Side-chain requirements of a minibinder against a DUF4440 protein

The target, a DUF4440 domain-containing protein from Bacteroidota, poses a problem of mixed chemistry. The site combines backbone groups, which need hydrogen-bond partners once water is displaced, with nonpolar side chains spread over helices, strands and loops, and a few charged residues. A binder has to satisfy the backbone while fitting its own side chains to this uneven surface. All structures described here, and the effect of every sequence change, are computed rather than measured.

The target sequence, possibly one domain of the protein, is: MIRHLFLLFLTVFAVAQVSAQDKTGELSKIIKQQETDWNRNDMQSFTEAFSEDGILINFLGSVWEGKKMIREQFSYINDCCIKPTSVKFEVISIKSVNDKTAIVYVNETLTAKEDYQVPGATVKKGSVDKKIVSAVFQKEAESWKIVSMQVTQMNPMLNK

The starting 86-residue minibinder is: DDEVIFVFGVFFEYNDDDDDVEQQLVIWVYYRDKDGDEKIRVFVLTRFKDGTYHLTYSIEDKDGNVLESKEKDLDEDEAEKVLLKL

The predicted pose of the binder on its target:
Amino acid sequence: MIRHLFLLFLTVFAVAQVSAQDKTGELSKIIKQQETDWNRNDMQSFTEAFSEDGILINFLGSVWEGKKMIREQFSYINDCCIKPTSVKFEVISIKSVNDKTAIVYVNETLTAKEDYQVPGATVKKGSVDKKIVSAVFQKEAESWKIVSMQVTQMNPMLNK
Amino acid sequence: DDEVIFVFGVFFEYNDDDDDVEQQLVIWVYYRDKDGDEKIRVFVLTRFKDGTYHLTYSIEDKDGNVLESKEKDLDEDEAEKVLLKL
């Protein structure tokens, strides 16, 4: 009786730990894939991670409603302004809300790979833009999708 | 009426000791004017290592031609007021 209870306790613990690591691993893979897609300027693949009705709010308070709009916005931004950049996404933490909902916090570091011209300015190689991203993921059938993304600027000009 | 298509920006920190630029905020507003022409408003706020700022406002067409440009040097108090309006 004690031996069977101990084995049942071990199997419940092992299943819970495997499930938590599977979620964290899946979410981290999606973030890494988005980094790869950005760095090859593939905004179609980058935005596939969003749900069809997902919402992104950028650091200027612009609200992009739906994957179609989010995809259009990233296409414009890539063509305009960020093509010669690389991005690094570092997962800060993953907060599990329940089995089908998690919040992922990410450090985003954008680096200019070369000197290049954008409207109104010249961007210098090695310049760095730092943001913090909060992304709400929801499991849709067999895949995790971003339903909400908030981008916050790390603001160096107001550092006192 | 103008139709805003996107609003985006970057806030770069410069790491080059030989450059007097320390930080640069660039904001783009891509829009279609009432005549149907696509244009980009560009706001650039540059901070220099000596603590002074430069503000540029410009309008470009989609081919990159500058249609309008204004600029002003700012001190820190003036720049703070500009940043708080964003």

The binder lays its first strand along the site, hydrogen bonding to target N58, Q73, V128 and D129, while its other strands and its helix add contacts alongside. Each mutant carries one swap in the binder and is compared with the working design, the best sequence up to that point.

1. The first mutant swaps Y to W at position 30, in the second strand, where the tyrosine rests against target Y76. The swap is predicted to be harmless, and the working design stays as it is. The tryptophan leaves Y76 and only grazes target C80, which suggests that the original contact contributes little.

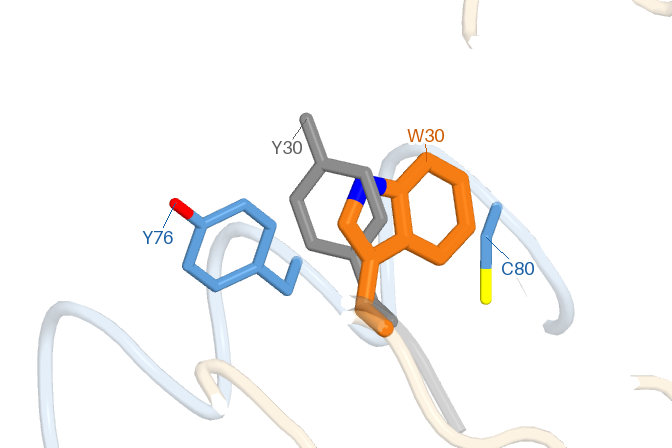
The swap of Y to W at position 30 is shown with target Y76 and C80, the old side chain in gray, the new in orange and target residues in blue. Dashes in these pictures mark polar contacts in a single prediction; the text counts only contacts that most of the models share.

2. E13, in the binder's first strand, pairs its backbone with target V128 and touches P156. Swapping E to V at position 13 is predicted to make no real difference and is not kept. Valine preserves both interactions, as is reasonable for a hydrogen bond that needs no particular side chain.

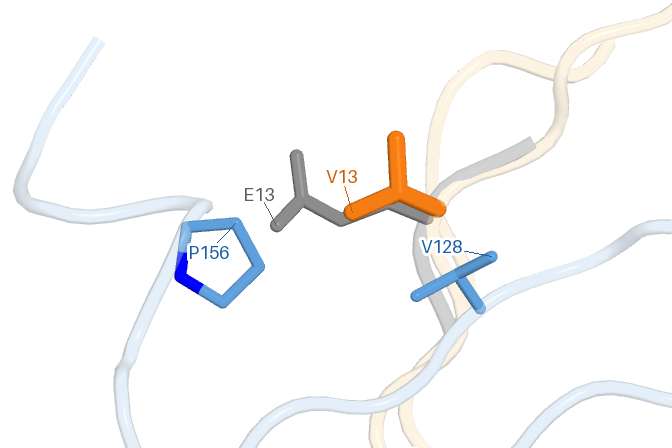
The swap of E to V at position 13 is shown with target V128 and P156.

3. Next comes V to I at position 26, where the second-strand valine only just reaches target P119 and A121. This is predicted to be helpful, and the mutant becomes the working design. Isoleucine packs against A121; its extra carbon probably closes a small gap while retaining the branched shape that suits a strand.

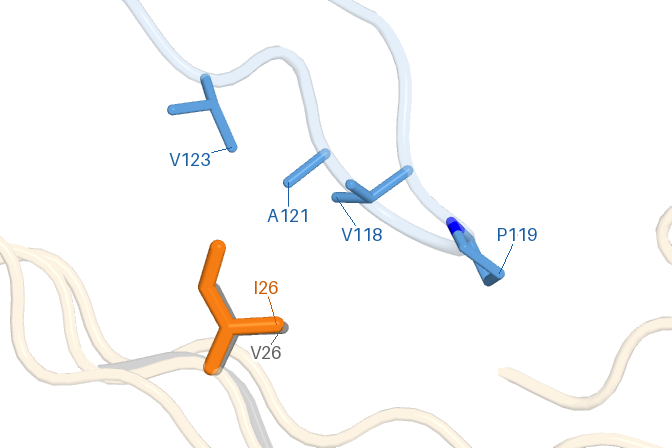
The swap of V to I at position 26 is shown with target V118, P119, A121 and V123.

4. Binder W28, in the same strand, lies against target C80, C81, V118 and P119 and hydrogen bonds to the P119 backbone. The swap of W to F at position 28 is predicted to be very harmful and is discarded. Phenylalanine retains only C81 and V118. Its ring is smaller and has no NH to donate, so the loss of both reach and the hydrogen bond is the likely cause.

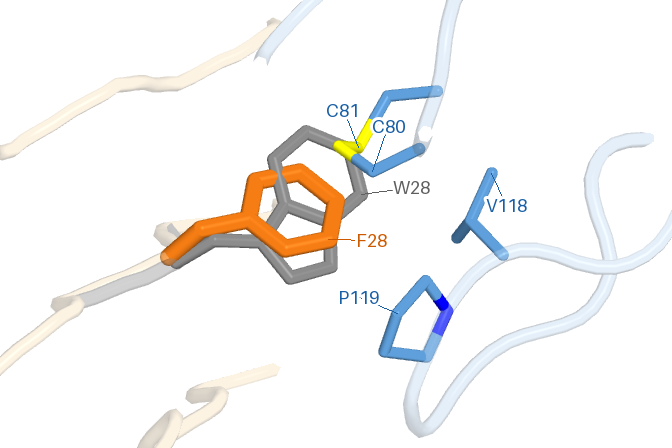
The swap of W to F at position 28 is shown with target C80, C81, V118 and P119.

5. Swapping D to K at position 19 reverses the charge of a loop residue that forms a salt bridge with target K124. The prediction is that this is harmless, and the working design is unchanged. The lysine finds no lasting partner on the target. The bridge thus seems dispensable, perhaps because water competes well for charges on a loop.

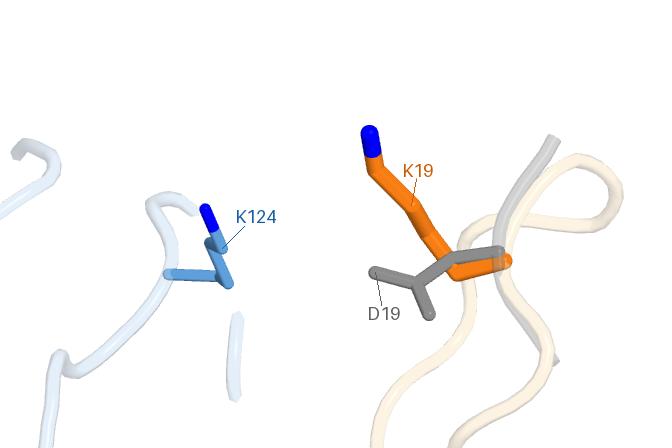
The swap of D to K at position 19 is shown with target K124.

6. The isoleucine that packs against target A121 is replaced in the swap of I to F at position 26. A harmful effect is predicted, so isoleucine stays. The ring touches more of the target, reaching V118 and V123 as well as A121, while contact with target G120 passes from binder V42 to V44. The space may accept a modest enlargement but be unable to hold a ring without displacing its neighbours.

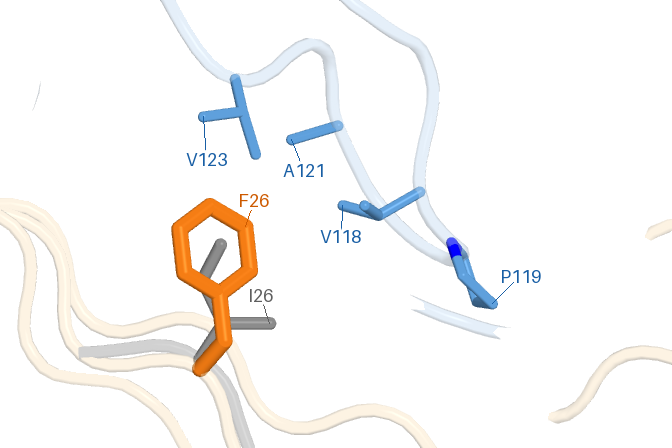
The swap of I to F at position 26 is shown with target V118, P119, A121 and V123.

7. In the working design, Q23 of the second strand touches target M157. Swapping Q to E at position 23 is predicted to be neutral and is not adopted. Glutamate contacts both P156 and M157, and binder D16 gains a salt bridge to target K124. The similar shapes of the two side chains may explain why the added charge is tolerated.

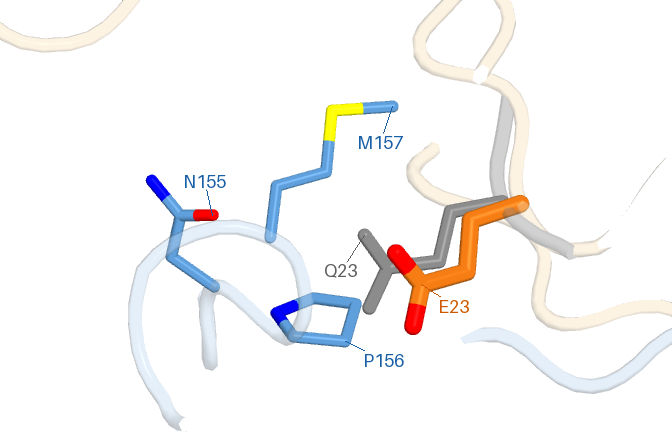
The swap of Q to E at position 23 is shown with target N155, P156 and M157.

8. Binder F8, in the first strand, packs against target I77 and I82. The swap of F to I at position 8 is predicted to be harmful and is dropped. Isoleucine keeps I77 but loses I82. Nearby, binder I5 gives up its hydrogen bond to target Q73 and its contact with Y76, and binder F6 leaves target C80, suggesting that the ring helps seat this end of the strand.

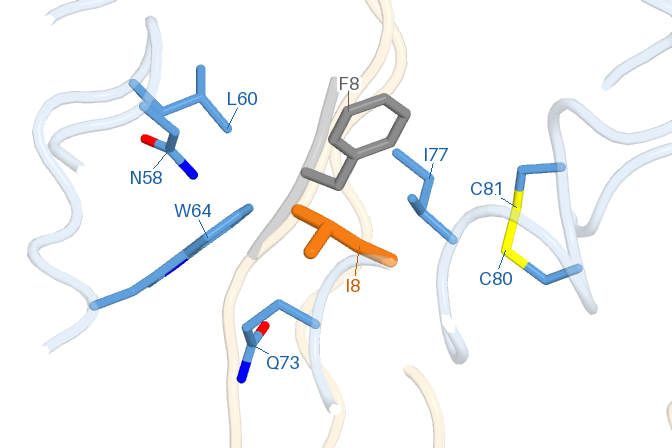
The swap of F to I at position 8 is shown with target residues including Q73, I77, C80 and C81.

9. The same phenylalanine, lying against target I77 and I82, is exchanged in the swap of F to L at position 8. This too is predicted to be harmful, and F8 remains. Leucine touches target W64, Q73, Y76 and I77 but misses I82, and binder I5 and F6 lose the same contacts as before. Since neither aliphatic residue substitutes, the size and flat shape of the ring probably matter more than hydrophobicity alone.

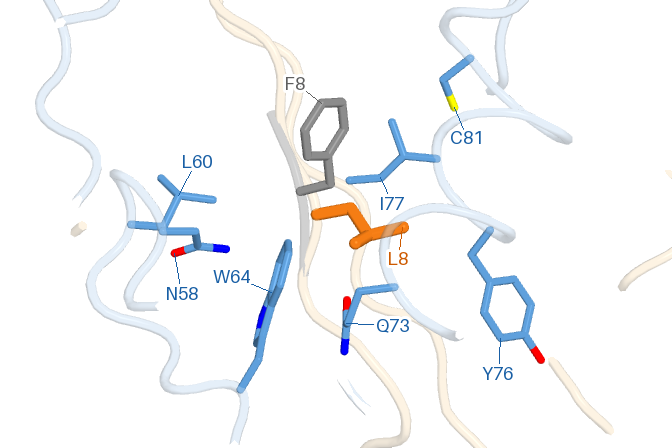
The swap of F to L at position 8 is shown with target residues including W64, Q73, Y76 and I77.

10. The swap of I to F at position 27 alters a second-strand residue that rests on target L60. It is predicted to be severely harmful and is rejected. Phenylalanine still touches L60, but binder I5 again loses target Q73 and Y76, and F6 loses C80. The bulkier ring may push the first strand out of place, although the contacts do not explain why the penalty is so large.

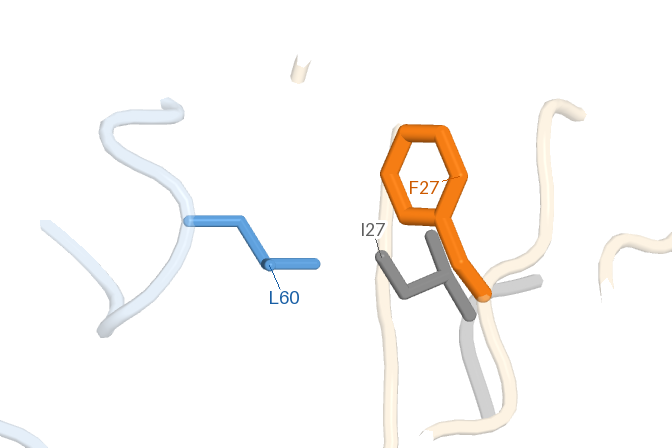
The swap of I to F at position 27 is shown with target L60.

11. Swapping W to Q at position 28 removes the indole that spans target C80, C81, V118 and P119 and bonds to the P119 backbone. The mutant is set aside, as the effect is predicted to be harmful, though less so than with phenylalanine. Glutamine keeps the hydrogen bond and the P119 contact but loses the other packing. Together these mutants suggest that both roles of tryptophan count, and that the hydrogen bond may count for more.

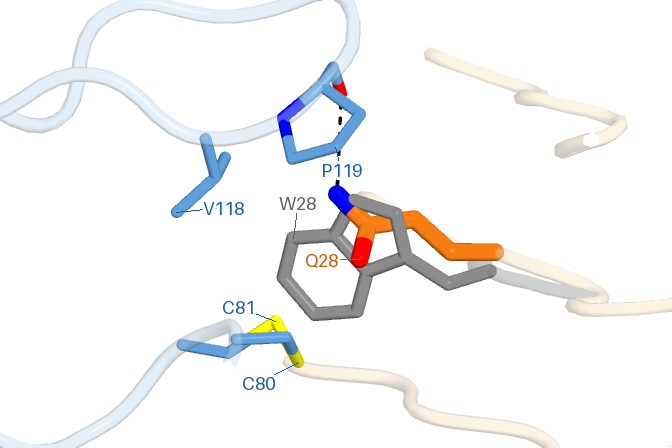
The swap of W to Q at position 28 is shown with target C80, C81, V118 and P119.

12. Binder F11 bonds through the first-strand backbone to target D129 and packs against Q153, N155, P156 and M157. For F to Y at position 11 the predicted effect is harmless, and the working design stands. Tyrosine adds a hydrogen bond to the M157 backbone and loses N155. The new bond may do little more than repay the cost of taking the hydroxyl out of water.

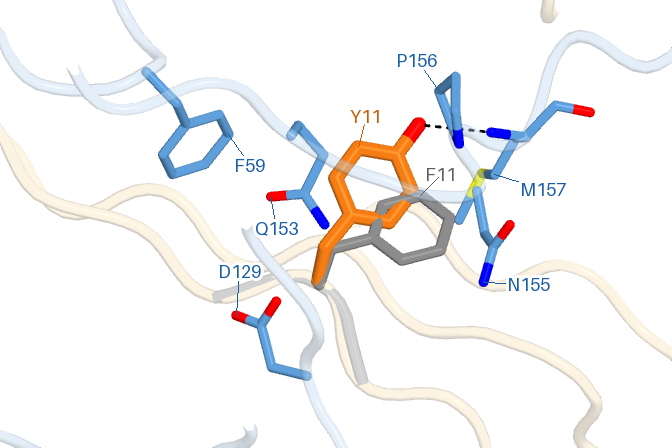
The swap of F to Y at position 11 is shown with target residues including D129, Q153, N155, P156 and M157.

13. The swap of V to I at position 21 concerns a loop residue with no consistent target contact. It is predicted to have no appreciable effect and is not retained. Isoleucine is equally detached, so its extra carbon presumably has nothing on the target to cover.

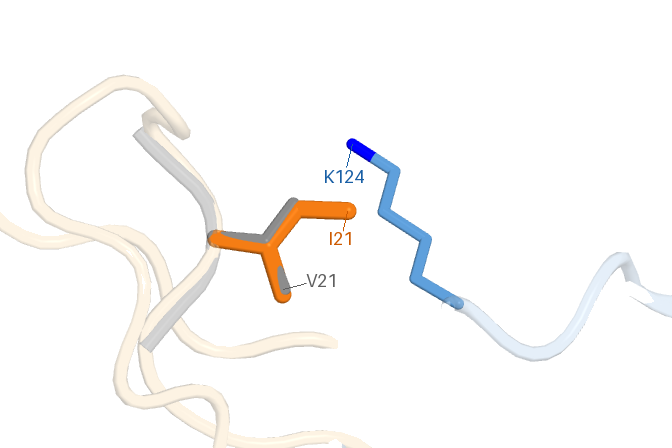
The swap of V to I at position 21 is shown with target K124.

14. Swapping D to Q at position 19 neutralizes the loop aspartate that pairs with target K124. Harmless is again the prediction, and the aspartate is left in place. Glutamine rests against K124 without a salt bridge. Acidic, basic and neutral residues fare alike here, so charge appears unimportant at this position.

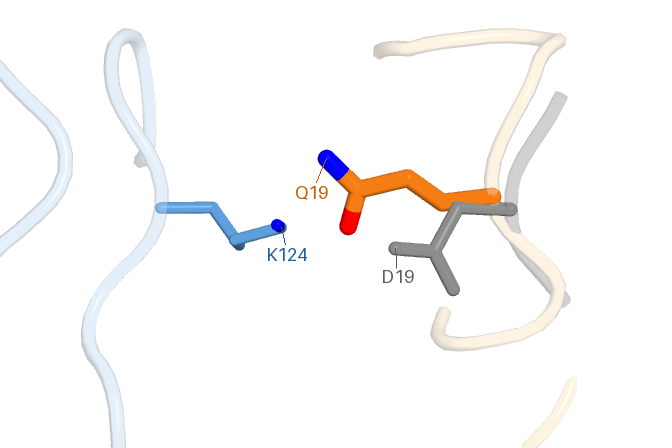
The swap of D to Q at position 19 is shown with target K124.

15. The swap of F to I at position 11 removes the ring that lies on target Q153, N155, P156 and M157, beside the backbone bond to D129. It is predicted to be helpful and is carried into the working design. Isoleucine keeps all these contacts, while binder G9 gains a backbone hydrogen bond to target K131 and binder V10 meets D129. Some contacts lapse, including the D19 salt bridge. A compact, strand-favoring residue may let the first strand settle more closely than either aromatic ring allows.

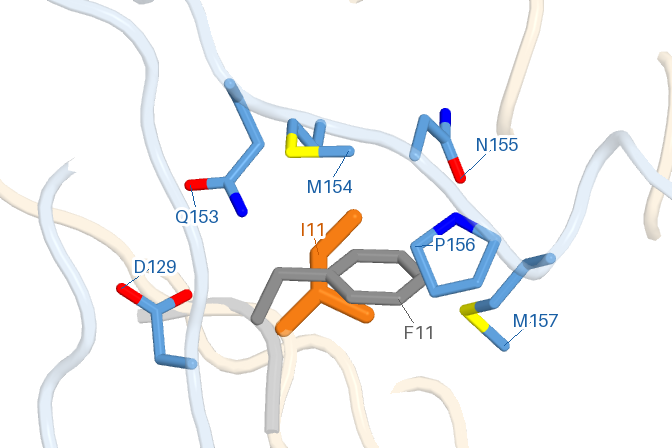
The swap of F to I at position 11 is shown with target D129, Q153, M154, N155, P156 and M157.

16. Binder F6, in the first strand, now packs against target Y76, I77 and C80. Swapping F to Y at position 6 is predicted to be harmless but brings no gain, so it is not kept. Tyrosine holds Y76 and C80 and loses I77, while binder F8 picks up target C81. The shared ring probably supplies most of what is needed.

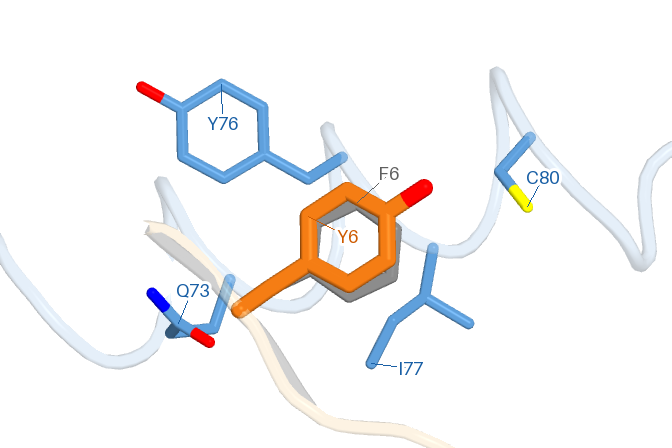
The swap of F to Y at position 6 is shown with target Q73, Y76, I77 and C80.

The best design overall carries V to I at position 26 and F to I at position 11. It is predicted to be far better than the start, and its interface is modelled with confidence.

Its sequence is: DDEVIFVFGVIFEYNDDDDDVEQQLIIWVYYRDKDGDEKIRVFVLTRFKDGTYHLTYSIEDKDGNVLESKEKDLDEDEAEKVLLKL

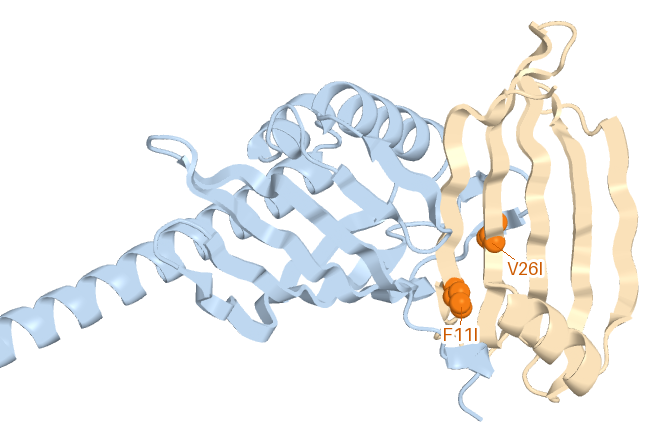
The final complex is shown with the target in pale blue, the binder in pale orange and the side chains that differ from the start as orange spheres.

The predictions favor a binder whose first strand hydrogen bonds along the target, from Q73 and N58 to K131, D129 and V128, with closely fitted side chains around it. They favor phenylalanine at binder position 8, against target I77 and I82, and tryptophan at 28, covering C80, C81, V118 and P119 while bonding to the P119 backbone. Isoleucine is preferred at 11, against Q153 and N155 to M157, at 26, near A121, and at 27, on L60. Either phenylalanine or tyrosine serves at 6. Binder F12 also packs broadly, around target L110 and V123, but was never varied.

The swaps to avoid are those that put aliphatic residues at 8, give up either role of the tryptophan at 28, or introduce phenylalanine at 26 or 27. Positions 13, 19, 21, 23 and 30 tolerate the substitutions tried, and a salt bridge to target K124 appears optional. On this surface, the predictions reward a side chain's fit more consistently than the extent of its contacts.